The target is a GRAM domain-containing protein from Paenibacillus, and the sequence shown may represent just one of its domains.

Target sequence: MSWIAAQSYYKVERILTGTEMKAVKEPRQMLLYDGHLQTKRRSFPLDEVHDLSFRPMGEEGGILYVHTGHGVYAYTVPEDPAAFIEIFKQHTEAK

The binder is a 78-residue minibinder with three helices.

Starting design: DLEKELEKILKELESYLYAMIYYFYKLYKKGRKPSKEAIKQFREFYKLFREFLKEVRKNGLNKEALKLYEKQVKIMQD

In silico complex, binder last:
């Protein structure tokens, strides 16, 4: 099984102990396949994905949004996913 | 640092609200309506967001606020 493009993202877990909070980042991958977009917990058929957009948060990374007919899903990315979004757009336009 | 983590959480939650509203706006401009599922996602998230803000304003970023945040995370990401 081969994927067309990959985008790193994190699952952020926050733990409160007394008055101290720790944030732990779990690395994950978003994978573009021929017919679907795959994350750890979701598979999005490409005909249900209306758009991918990015909102910068701070200096480098931010939130990648997957816009679907069923809702909007957010993924914390370590850097601007512009290359991944471009590949998605080119792939979906060819269909 | 609780203050910095709260700021990060608030920016994340507000950005997601904005993303949902903008998505609805784009559909409206195309003469389309959001699905029942998308509306439900928005309503559930917004309810939890209001509850989260209320808890944080009253008691700060405590365990109850964190539970409310985690419910919002399930909507946003899962």
């Amino acid at each position: 099984m081969s994927w067309i493009a990959a985008q790193s993202y994190y699952k952020v877990e926050r733990i409160l102990t007394g008055t101290e909070m720790k944030a732990v980042k779990e690395p994950r991958q978003m994978l573009l396949y021929d017919g679907h977009l795959q994350t750890k917990r979701r598979s999005f058929p490409l005909d249900e994905v209306h758009d991918l957009s990015f909102r910068p948060m701070g200096e480098e990374g931010g939130i990648l949004y997957v816009h679907t007919g069923h809702g909007v899903y957010a993924y914390t990315v370590p850097e601007d996913p512009a290359a991944f979004i471009e590949i998605f757009k080119q792939h979906t336009e060819a269909k | 640092d609780l203050e910095k983590e709260l700021e990060k959480i608030l920016k994340e939650l507000e950005s997601y609200l904005y993303a949902m509203i903008y998505y609805f706006y784009k559909l409206y401009k195309k003469g389309r309506k959001p699905s029942k599922e998308a509306i439900k996602q928005f309503r559930e998230f917004y309810k939890l967001f209001r509850e989260f803000l209320k808890e944080v304003r009253k008691n700060g970023l405590n365990k109850e606020a964190l539970k409310l945040y985690e419910k919002q995370v399930k909507i946003m990401q899962d």

The site consists mostly of strands. Target Ile63, Tyr65, Val72 and Ala74 offer a largely nonpolar surface, while Arg14, Met21, Arg42, Asp51, Arg55 and Met57 extend it with charges and flexible side chains. All structures and outcomes described here are computed, not measured.

## Variant 1: Lys11 and Leu66

The binder's Lys11, which grazes target Met57, goes to Tyr, and Leu66, which rests against target Arg14 and Met21, goes to Val. The predicted hold on the target is neither tighter nor looser, so the starting sequence remains the working design.

Tyr11 lies along target Arg55, Pro56 and Met57 and adds hydrogen bonds, while Val66 shifts to target Leu16. Binder Ser15 loses its contacts with Met57 and Tyr65, so gains and losses may cancel.

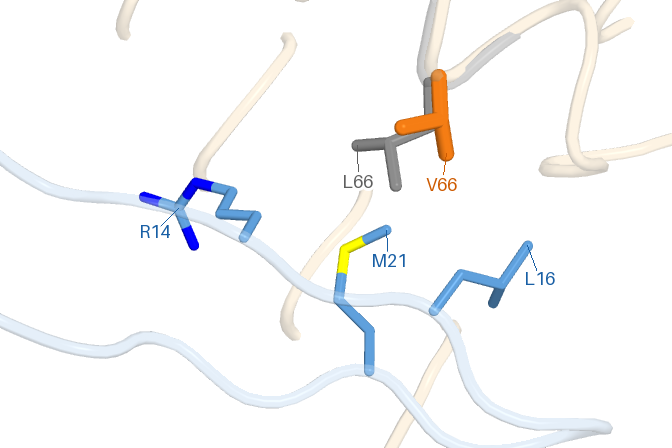
Leu66 to Val beside target Arg14, Leu16 and Met21, with the old side chain gray, the new one orange and target residues blue. These views use one predicted model apiece and draw its polar contacts as dashes; the discussion ignores those that don't recur across predictions.

## Variant 2: Lys11 and Arg32

Binder Lys11, at the fringe of target Met57, becomes Phe, and Arg32, a loop residue with no lasting target contact, becomes Asn. With these swaps, engagement will likely be preserved, and neither is kept.

Phe11 settles against target Arg55, Met57 and Ile63, while Asn32 finds no partner. Binder Ser15 again loses the same contacts, suggesting that a ring at position 11 trades one interaction for another.

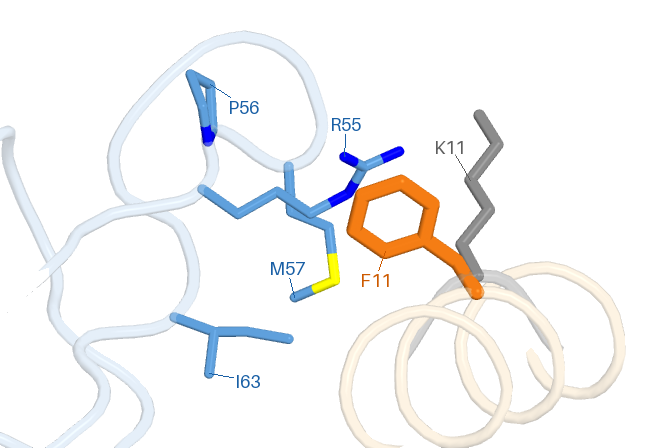
Lys11 to Phe, with target Arg55, Pro56, Met57 and Ile63.

## Variant 3: Ile9 and Tyr23

The binder swaps are Ile9 to Val and Tyr23 to Phe. Ile9 leans on target Arg14, while Tyr23 touches target His67 and Val72 and hydrogen-bonds to His50 and the Thr68 backbone. Predicted binding is maintained, and the working design stands.

Val9 still reaches Arg14. Phe23 cannot make the hydrogen bonds but touches all four former partners, so the ring probably matters more than the hydroxyl.

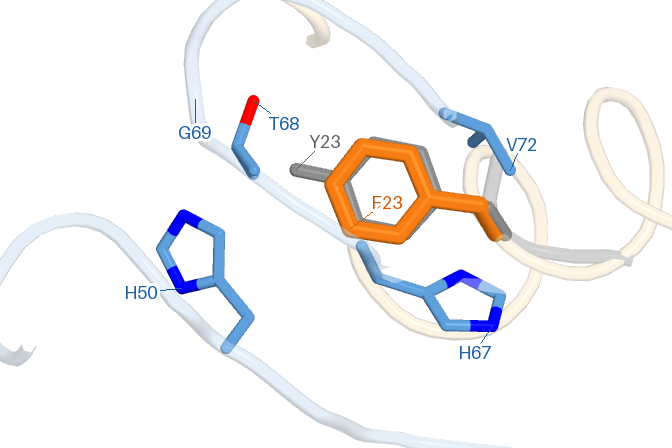
Tyr23 to Phe, with target His50, His67, Thr68 and Val72.

## Variant 4: Ile9

Binder Ile9, against target Arg14, now goes to Val alone. The model classes this variant as affinity-neutral, and it is set aside.

Val9 keeps the contact despite having one carbon fewer. A smaller branched side chain apparently suffices to cover the arginine's nonpolar stem.

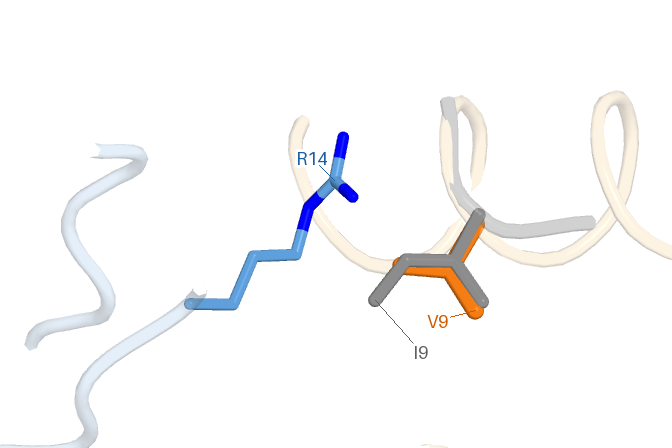
Ile9 to Val, with target Arg14.

## Variant 5: Ser35 and Gln77

Binder Ser35, hydrogen-bonded to the backbone of target Gly69, becomes Asp. Gln77, which only brushes the target around Arg42 and Tyr75, becomes Gly. Predicted affinity is retained, and the working design is unchanged.

Asp35 bonds to target His70 instead, and Gly77 bonds to Arg42 through its backbone. Both loop positions seem able to find substitute partners.

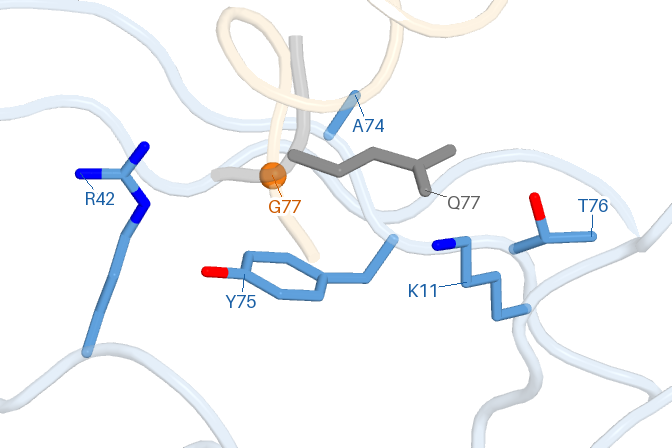
Gln77 to Gly, with target Lys11, Arg42, Ala74, Tyr75 and Thr76.

## Variant 6: Ala19 and Glu70

Binder Ala19, which sits against target Tyr65, goes to Leu, and Glu70, just within reach of target Arg14, goes to Arg. The modelled hold is looser, and both swaps are dropped.

Leu19 still meets Tyr65, and Arg70 bonds to the Arg14 backbone. Binder Tyr16 shifts from target Val72 toward Ile63 and Ala74. Crowding by leucine or repulsion between the arginines could be responsible, but the pair does not separate them.

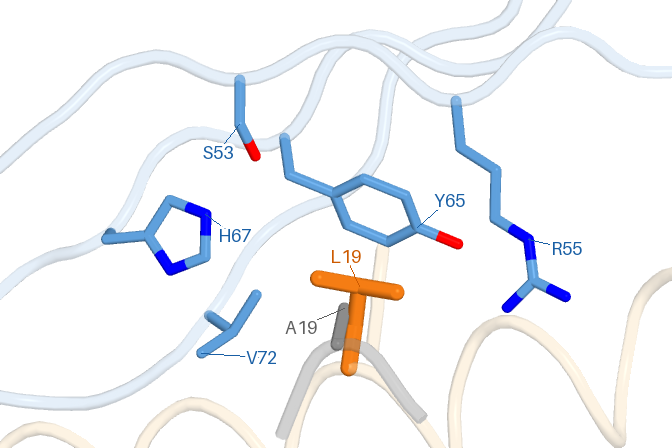
Ala19 to Leu, with target Arg55, Tyr65, His67 and Val72.

## Variant 7: Ala19

Binder Ala19, against target Tyr65, goes to Thr. Engagement is expected to be enhanced, and this variant becomes the working design.

Thr19 has the same partner, so no new contact explains the gain. Threonine may fill the space beside the ring more closely than alanine while remaining compact.

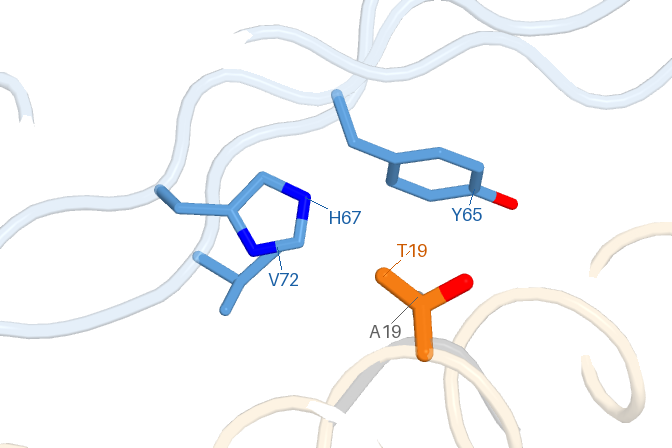
Ala19 to Thr, with target Tyr65, His67 and Val72.

## Variant 8: Glu64

Binder Glu64, on the third helix and without a regular target partner, goes to Lys. Predicted binding is maintained, and the swap is not adopted.

Lys64 makes no lasting contact either. The reversed charge probably sits too far from the target to matter.

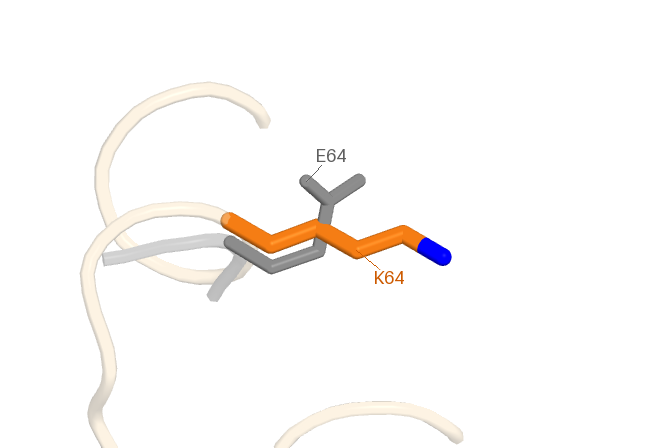
Glu64 to Lys, with no target residue near enough to draw.

## Variant 9: Leu66 and Gln77

The binder swaps are Leu66 to Ile and Gln77 to Trp. In the working design, Leu66 touches target Met21 and Gln77 hydrogen-bonds to target Lys11. The model classes the pair as affinity-reducing, so it is discarded.

Ile66 keeps Met21, while Trp77 trades the hydrogen bond for contact with target Tyr75. Glycine was tolerated here earlier, so bulk seems a likelier problem than the lost bond, though Ile66, which suits a helix less well than leucine, may contribute.

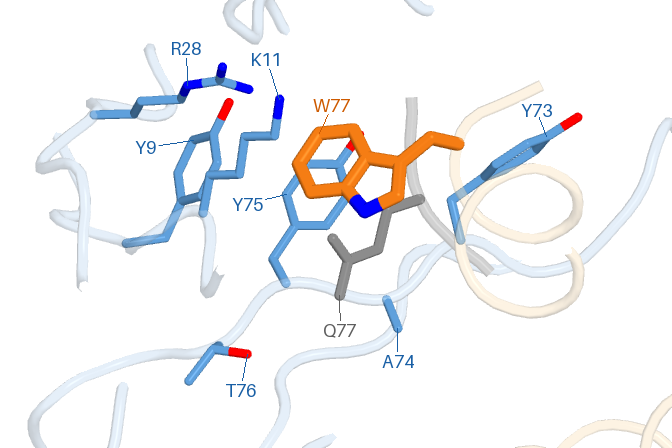
Gln77 to Trp, with target Tyr9, Lys11, Ala74 and Tyr75.

## Variant 10: Tyr16 and Glu70

Binder Tyr16 goes to Leu and Glu70 to Asp. Tyr16 lies against target Tyr65 and Val72 and bonds to the latter's backbone, whereas Glu70 only skims target Arg14. Predicted affinity is greatly diminished, and the working design stays.

Leu16 keeps Tyr65 but loses Val72, and Asp70 has no stable partner. Removing a broad ring from the middle of the interface is the more plausible cause, although neither swap is tested alone.

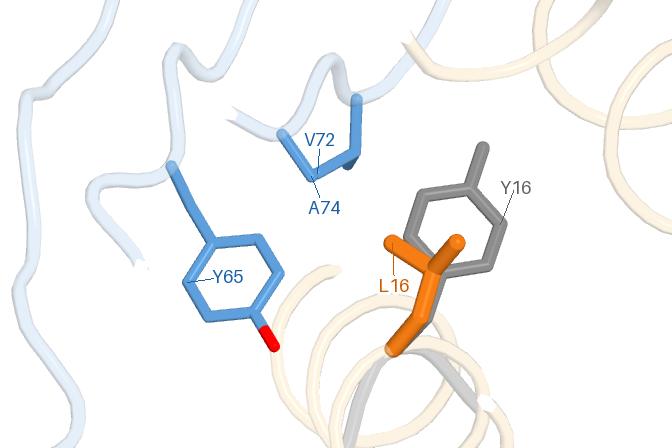
Tyr16 to Leu, with target Tyr65, Val72 and Ala74.

## Variant 11: Ile9

Binder Ile9, resting on target Arg14, goes to Ser. The computed hold is looser, and Ile9 stays.

Ser9 hydrogen-bonds to Arg14 in place of the nonpolar contact, and binder Leu2 loses target Thr19. Since valine was tolerated, this position appears to need nonpolar cover more than a hydrogen bond.

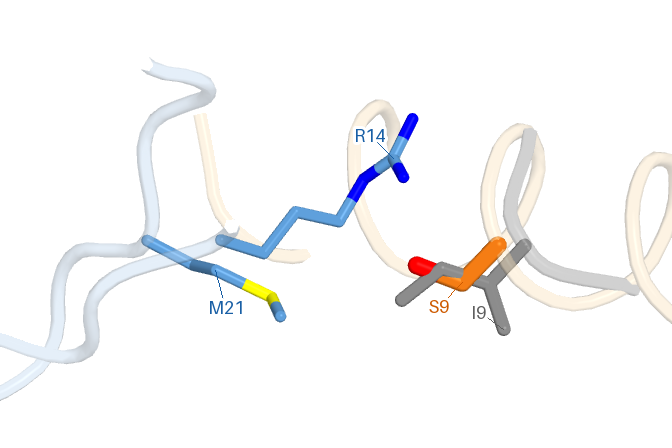
Ile9 to Ser, with target Arg14 and Met21.

## Variant 12: Leu13 and Met20

Binder Leu13, which has no consistent target contact, becomes Tyr, and Met20, against target Val72, becomes Leu. Engagement will likely be enhanced, and both swaps enter the working design.

Tyr13 also lacks a target partner, and Leu20 keeps Val72. Binder Tyr16 leaves Val72 and gains target Ile63, while binder Ser15 adds a backbone hydrogen bond to Tyr65. The first helix may be seated better, but neither swap can claim the credit alone.

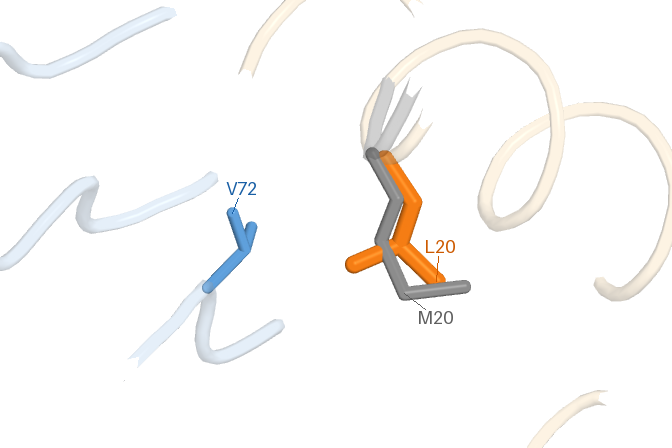
Met20 to Leu, with target Val72.

## Variant 13: Tyr18

Binder Tyr18, which lies along target Arg55, goes to Glu. Predicted binding is maintained, and Tyr18 remains.

Glu18 forms a salt bridge with Arg55. Arginine can partner either a ring or a carboxylate, and here the two seem about equivalent.

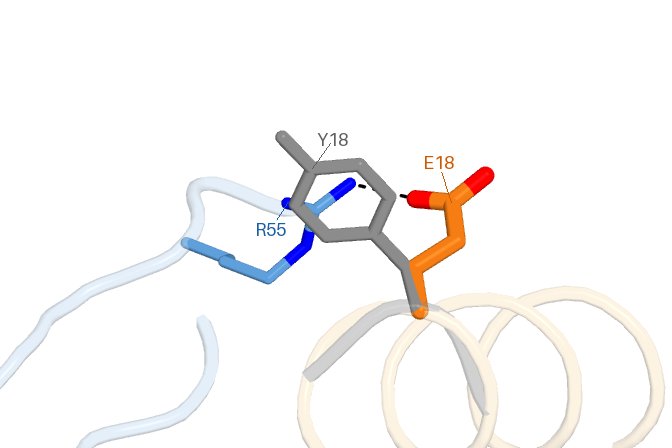
Tyr18 to Glu, with target Arg55.

## Variant 14: Leu27

Binder Leu27, in glancing contact with target His50, goes to Val. The swap is computed to be affinity-neutral and is not kept.

Val27 no longer reaches the target, suggesting that the original contact contributes little.

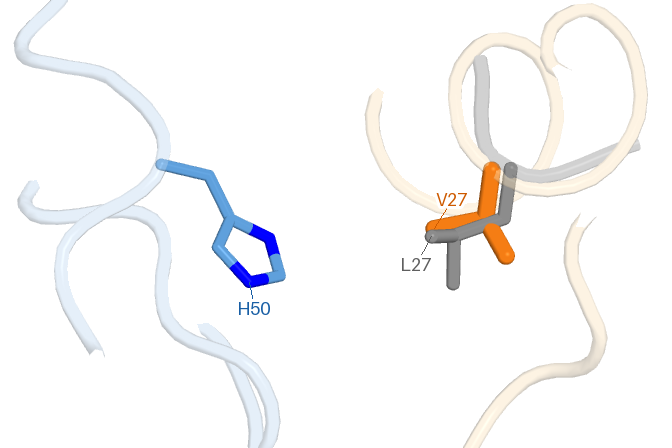
Leu27 to Val, with target His50.

## Variant 15: Tyr46 and Lys63

Binder Tyr46, with no regular target contact, goes to Ser, and Lys63, which grazes target Leu16, goes to Gln. Predicted affinity is greatly diminished, and both swaps are dropped.

Ser46 has no target partner, while Gln63 touches Leu16 and bonds to its backbone, so their own contacts do not explain the loss. Binder Tyr16 returns to target Val72, and Ser15 loses its backbone bond to Tyr65. Perhaps Tyr46 supports the binder's fold, though its role is not isolated.

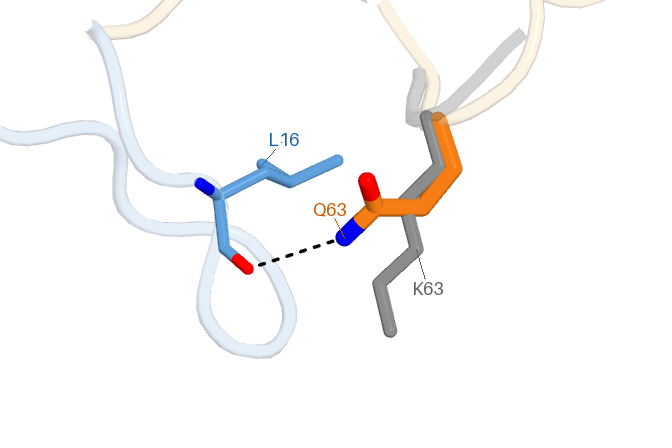
Lys63 to Gln, with target Leu16.

## Variant 16: Lys11 and Tyr18

Binder Lys11, at the edge of target Met57, becomes Leu, and Tyr18, along target Arg55, becomes Glu. Predicted affinity is retained, so the working design is unchanged.

Leu11 makes fuller contact with Met57, and Glu18 again pairs with Arg55. As with the aromatic swaps, extra contact at position 11 brings no evident benefit.

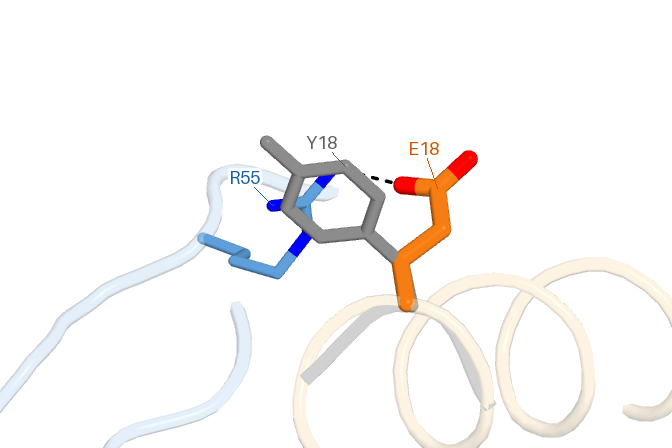
Tyr18 to Glu, with target Arg55.

## The resulting design

The best design is variant 12, which carries Leu13 to Tyr, Ala19 to Thr and Met20 to Leu. It is predicted to bind far better than the start, and its interface is modelled with confidence.

Final design: DLEKELEKILKEYESYLYTLIYYFYKLYKKGRKPSKEAIKQFREFYKLFREFLKEVRKNGLNKEALKLYEKQVKIMQD

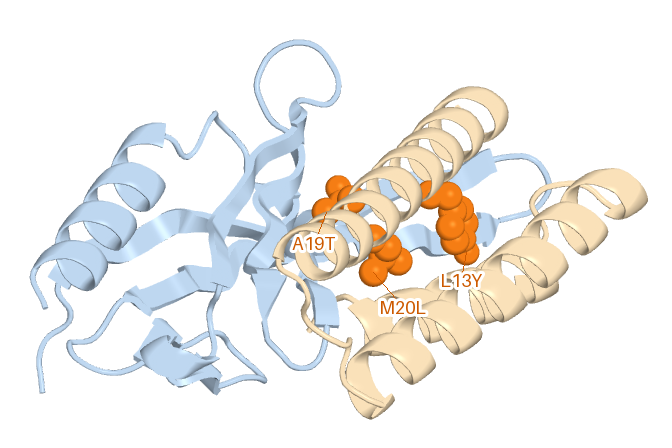
The whole final complex, with the target pale blue, the binder pale orange and side chains that differ from the start as orange spheres.

The predictions favor a first helix fitted closely to target Tyr65 and Val72. On the binder, this means a large aromatic at 16, compact threonine at 19, leucine at 20 together with tyrosine at 13, and a ring at 23. Position 9 prefers a branched nonpolar side chain against target Arg14, while position 18 accepts tyrosine or glutamate beside Arg55. Binder Glu5, Lys26 and Asp78 supply salt bridges to target Arg14, Asp51 and Arg42, although their value is untested.

Binder positions 11, 27 and 64 appear tolerant. The predictions argue against serine at 9 and, less certainly because the swaps came in pairs, against leucine at 16 or 19, tryptophan at 77, and replacing Tyr46 or Glu70. They favor a close fit at the center of the site over added contacts at its edges.